A phenylalanine on a loop, beside a lysine-rich helix, is the most distinctive residue of this site on the regulatory protein RecX from Candidatus Gottesmanbacteria. The binder is a 71-residue miniprotein. Every structure and outcome described here is computed, and no binding has been measured.

Target sequence: MEEEEYQKLKKYALKLLSFRPRTKKEISERLRQYCNKKNISLKIADQVINYLIEKSFINDEDFTKWWIDQRHSFRPKGISVIKKELLNKGVEREVIEKELSAYKENPKSEYDLALKLIEKKINVRMKLSTRDKRIKISNLLARRGFSWDIIYQVIDTFLKKSYNSKDRMN

Starting binder: MSEEDLDELSEEALEKFVKFQALYRSGKEDNPELEKLADELFELFKKEADESEAYQRFKQLIESYIKKRKR

That phenylalanine is the target's F57. The binder's first helix starts out against the target's K15 and F19, while its second runs past the target's L14, S18 and F57. Each step modifies the best design so far and is compared with it.

## Step 1: Position 6

L6->W, in the first helix, is predicted to be harmless but no improvement. The leucine rests against the target's K15 and F19, and tryptophan also reaches S18. Two hydrogen bonds disappear elsewhere, perhaps offsetting the added surface. Leucine stays.

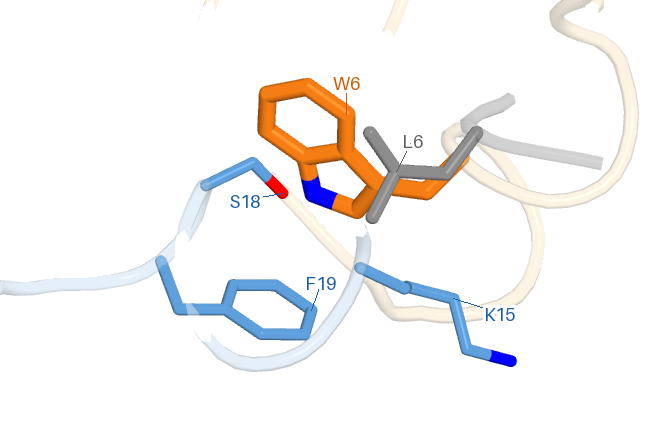
L6->W beside the target's K15, S18 and F19, with the old side chain gray, the new one orange and target residues blue. These views use one predicted model apiece and draw its polar contacts as dashes; the text follows the consensus of the predictions, so the two can differ.

## Step 2: Position 14

L14->E, in the second helix, gives a large predicted loss, with no reliable binding pose. The leucine lies against the target's K11 and L14. Despite the nearby lysines, a carboxylate is probably too costly to bury in this nonpolar contact.

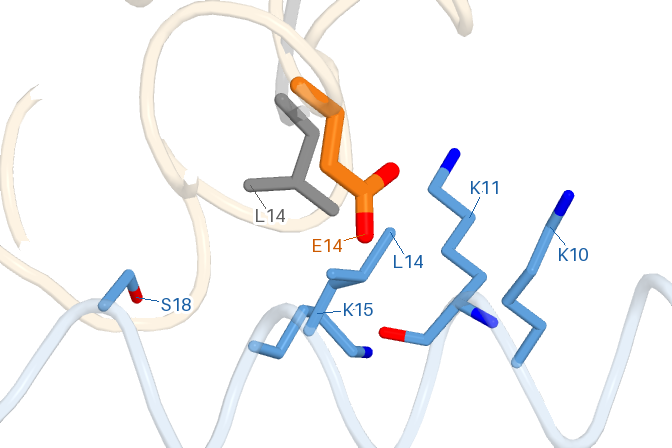
L14->E, overlaid on the earlier pose, near the target's K11, L14 and K15.

## Step 3: Position 7

D7->N is computed to be neutral and is not kept. The aspartate's salt bridge to the target's K15 becomes a hydrogen bond, and the backbone hydrogen bond to the target's K11 survives. The charge appears dispensable.

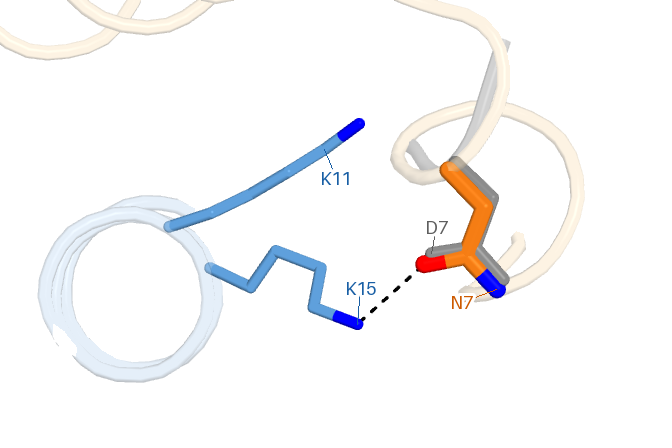
D7->N with the target's K11 and K15.

## Step 4: Position 18

V18->M is computed to be unfavorable. Valine, in the second helix, touches the target's L14, L17, S18 and F57, while methionine keeps only L17 and F57. The longer chain may fit poorly where the two proteins approach closely.

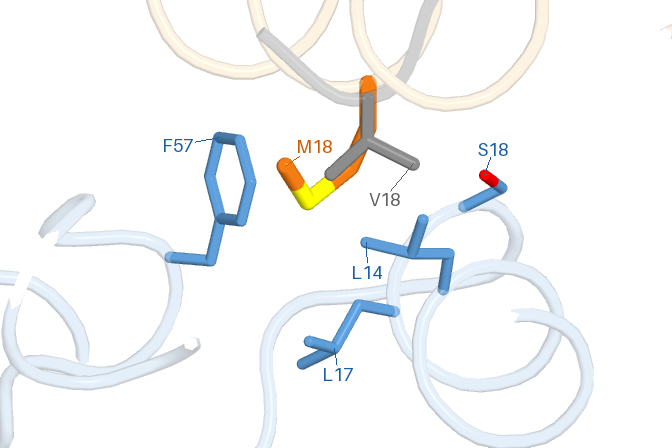
V18->M among the target's L14, L17, S18 and F57.

## Step 5: Positions 17 and 25

F17->S with R25->M brings no predicted change, and neither is adopted. Serine largely gives up the phenylalanine's contact with the target's S18. Methionine loses the arginine's hydrogen bond to the target's F19 backbone and lies against P21, D62, F63 and W66. The binder shifts, apparently trading one set of contacts for a comparable one.

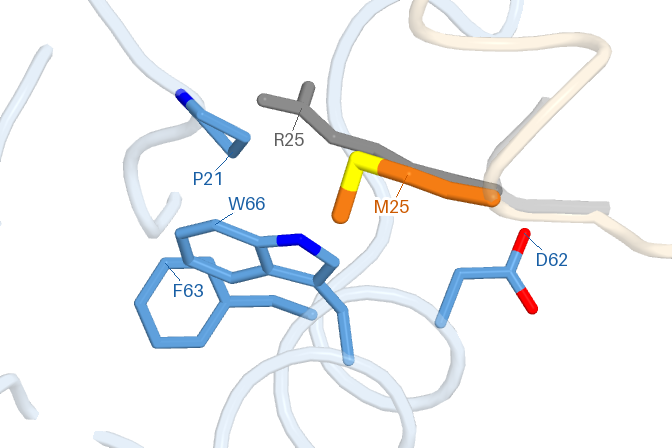
R25->M near the target's P21, D62, F63 and W66, with the old binder overlaid on the new pose.

## Step 6: Position 15

E15->D is predicted to be harmful. Both acids hydrogen-bond to the target's Y51 from the second helix, but aspartate touches the target's F57 instead of L14. Several contacts fade elsewhere, suggesting that the shorter chain holds its hydrogen bond at the expense of the surrounding fit.

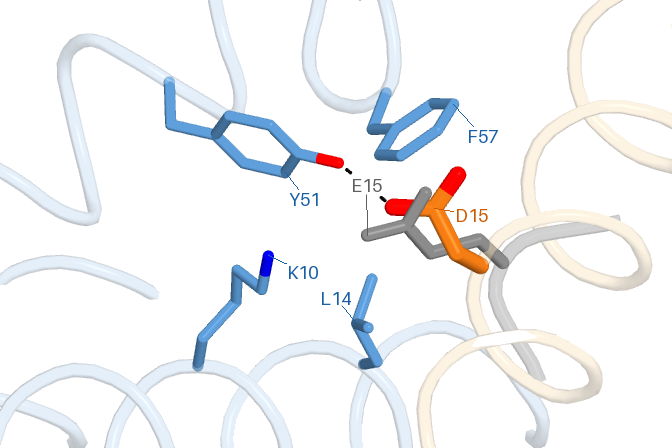
E15->D with the target's L14, Y51 and F57.

## Step 7: Positions 14 and 15

Together, L14->N and E15->K produce a large predicted loss and leave the binder without a dependable pose. Asparagine puts a polar group against the target's L14, while lysine replaces the partner of the target's Y51 and brings positive charge near K10. Either could be responsible.

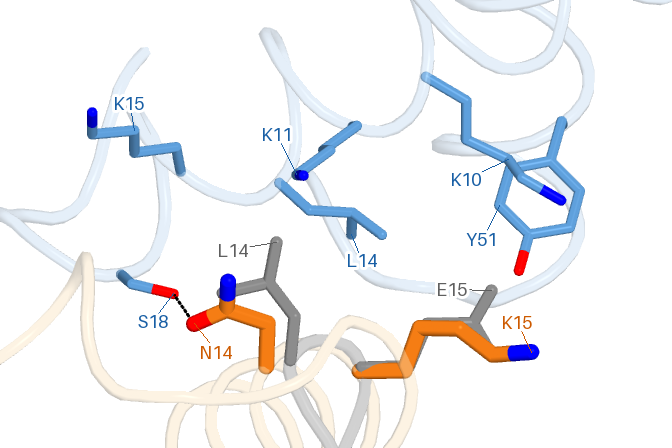
L14->N and E15->K near the target's K10, L14 and Y51.

## Step 8: Positions 18 and 28

The pair V18->R and K28->A is computed to be strongly unfavorable, and no convincing complex forms. The binder's K28, on a loop, only grazes the target's K65. A long, charged arginine between the target's L14 and F57 is the likelier problem, though the effects are not separated.

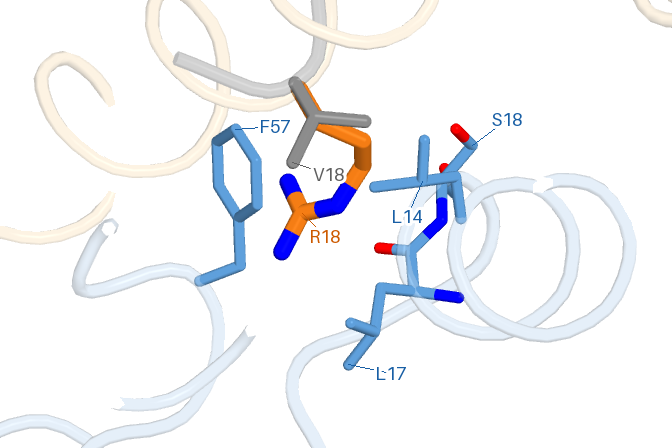
V18->R among the target's L14, L17, S18 and F57.

## Step 9: Positions 3 and 15

Combining E3->V with E15->Y gives a predicted loss. In the first helix, valine exchanges a salt bridge to the target's K15 for contact with F19. Tyrosine meets the target's F57 but gives up the hydrogen bond to Y51. Two polar interactions become nonpolar ones, and either trade may be costly.

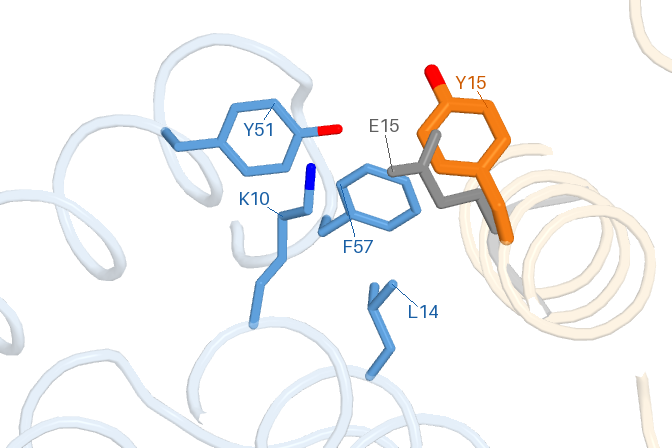
E15->Y with the target's L14, Y51 and F57.

## Step 10: Position 21

Q21->R is computed to be unfavorable. Glutamine, in the second helix, nestles against the target's S18 and hydrogen-bonds to its backbone. Arginine bonds to the backbones of both S18 and F19, but the binder's R25 loses its own bond to F19. The two arginines may compete for the same spot.

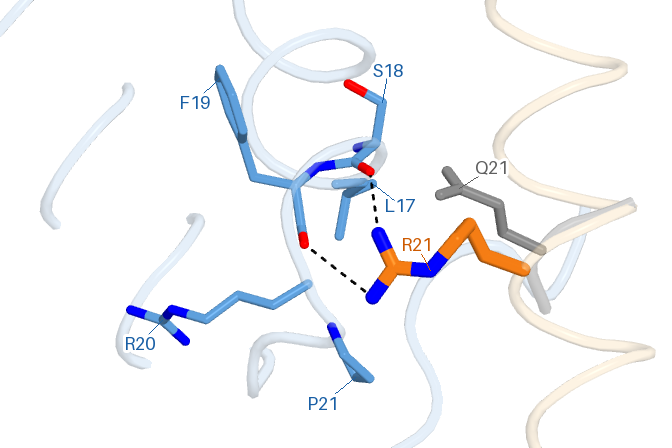
Q21->R beside the target's S18, F19 and R20.

## Step 11: Position 11

E11->D yields a predicted gain and becomes the best design so far. Glutamate, early in the second helix, forms a salt bridge with the target's K10, whereas aspartate only brushes the target's Q7 and K11. These contacts alone do not explain the gain. However, the binder's E15 now pairs with K10, so the shorter acid may free that lysine for a better partner.

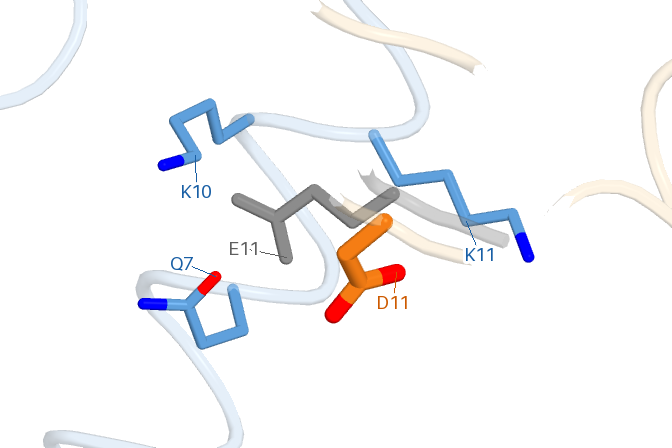
E11->D near the target's Q7, K10 and K11.

## Step 12: Position 15

E15->F is predicted to be very harmful. The glutamate now has a salt bridge to the target's K10, a hydrogen bond to Y51, and contact with L14 and F57. Phenylalanine retains only F57. Aromatic contact seems a poor replacement for an acid that can reach both polar partners.

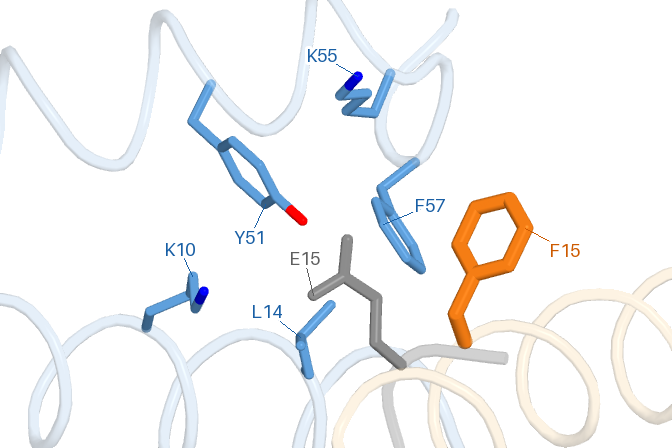
E15->F with the target's K10, L14, Y51 and F57.

## Step 13: Position 7

D7->N, now alongside the binder's D11, is predicted to be harmless, without a gain, and is set aside. Asparagine again hydrogen-bonds to the target's K15, and the binder's E3 also loses its salt bridge to that lysine. A neutral partner seems sufficient for K15.

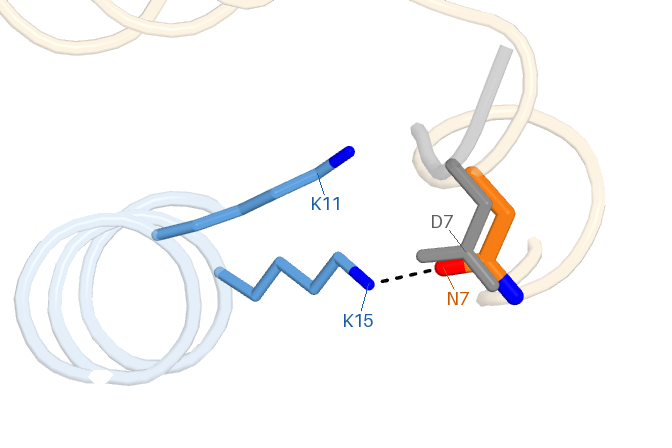
D7->N beside the target's K11 and K15.

## Step 14: Position 18

V18->A is computed to be favorable and is carried forward with D11. Alanine keeps the valine's contacts with the target's L14 and F57 but loses S18. Meanwhile the binder's M1, L14 and F17 gain contact with the target's F19, K15 and S18, respectively. A small, helix-favoring residue probably lets the helix settle closer, consistent with the losses seen with methionine and arginine.

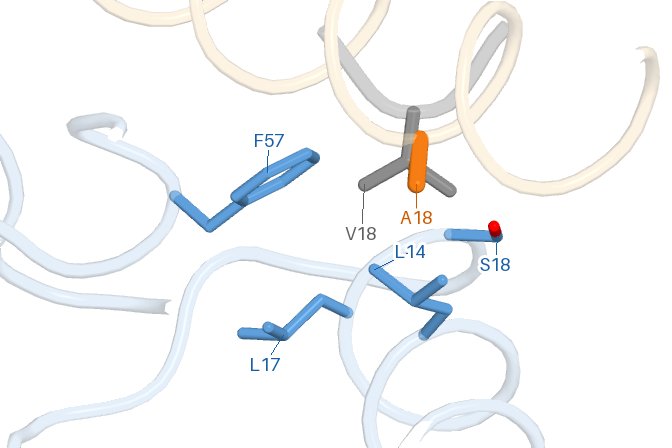
V18->A among the target's L14, L17, S18 and F57.

## Step 15: Position 19

K19->F brings a large predicted loss. The lysine, in the second helix, lies along the target's F57 and hydrogen-bonds to the backbone of K55. Phenylalanine keeps the ring contact but cannot donate that bond, and the binder's E15 loses touch with F57. Lysine probably suits this spot because it offers both a nonpolar stem and a polar tip.

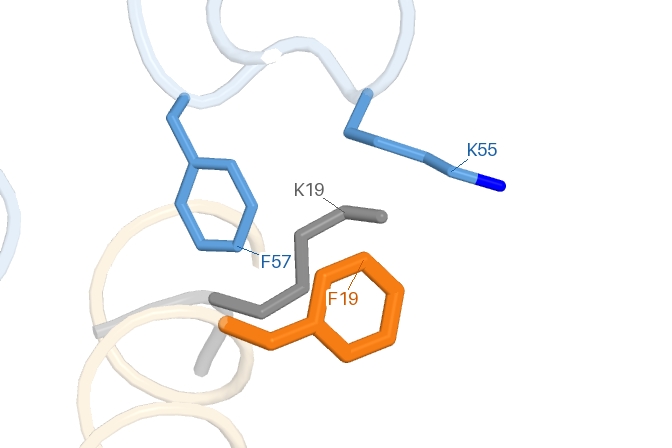
K19->F with the target's K55 and F57.

## Step 16: Position 14

L14->M is computed to be strongly unfavorable. Methionine touches the same target residues as leucine, K11, L14 and K15, so its own contacts do not explain the result. Farther along, the binder's E15 loses the target's F57, and the binder's K19 loses its bond to K55. Leucine's branched shape may help seat the whole helix.

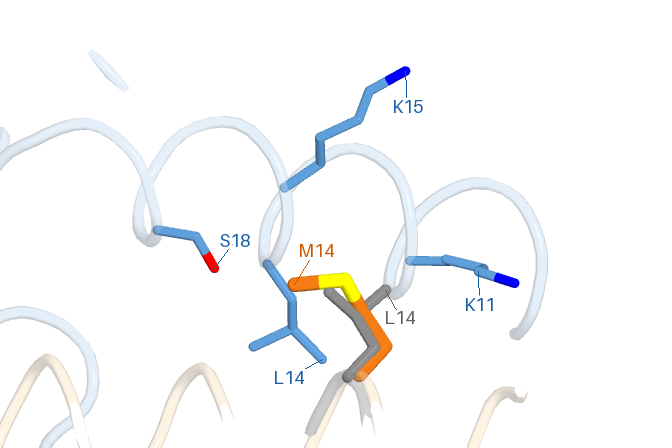
L14->M against the target's K11, L14 and K15.

## Step 17: Positions 7 and 21

D7->E with Q21->S is predicted to be harmful. Glutamate preserves the salt bridge to the target's K15, although the binder's E3 loses its own. Serine appears too short to make the glutamine's hydrogen bond to the target's S18 backbone. That is a plausible cause, but neither substitution is tested alone.

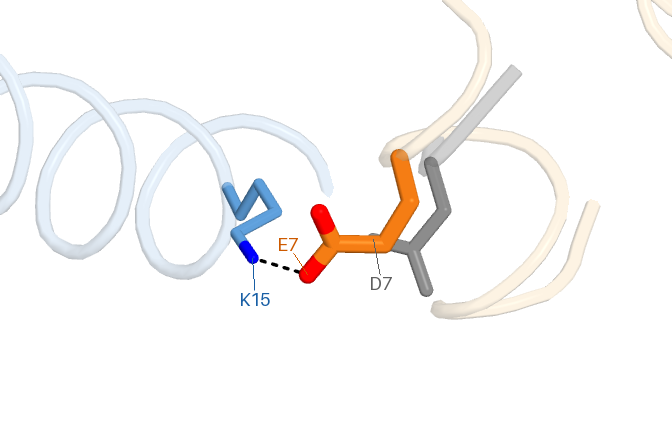
D7->E beside the target's K15.

## Step 18: Positions 7 and 22

D7->N together with A22->V gives a predicted gain, and both are kept. Asparagine again trades a salt bridge to the target's K15 for a hydrogen bond. In the second helix, alanine scarcely reaches the target's S56 and F57, whereas valine rests on the F57 ring. Since D7->N alone is neutral in earlier designs, this added nonpolar contact is the likelier source of the gain, though valine is never tested separately.

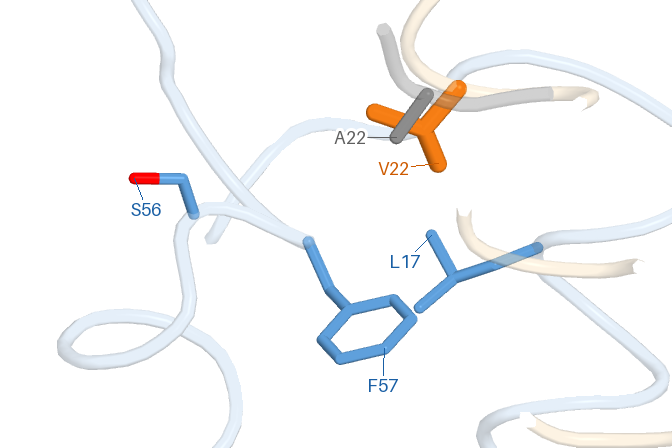
A22->V near the target's L17, S56 and F57.

## What this target wants

The best design overall carries D7->N, E11->D, V18->A and A22->V. It is predicted to bind far better than the starting design, with a confidently modelled interface.

Final binder: MSEEDLNELSDEALEKFAKFQVLYRSGKEDNPELEKLADELFELFKKEADESEAYQRFKQLIESYIKKRKR

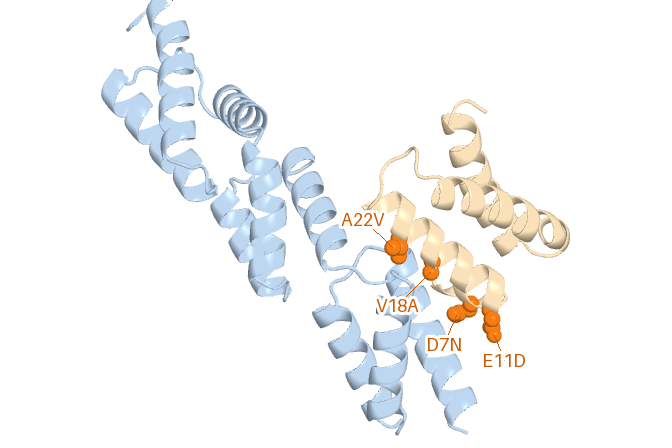
The final complex, with the target pale blue, the binder pale orange and the side chains that differ from the start as orange spheres.

The predictions favor an interface carried by the binder's second helix, laid across the target's L14 and F57. They favor leucine at binder position 14, a small residue at 18 and, less certainly, valine at 22 to cover F57.

Around this nonpolar center, they favor polar side chains of the proper reach: glutamate at 15 for the target's K10 and Y51, lysine at 19 for the K55 backbone, and glutamine at 21 for the S18 backbone. Aspartate is preferred at 11, and in the final model it pairs with the target's K11. Binder positions 6 and 7 appear more tolerant, as do 17 and 25 when changed together.

The predictions argue against polar residues or methionine at 14, long side chains at 18, a shorter acid at 15, arginine at 21, and aromatic rings that remove the hydrogen bonds at 15 or 19.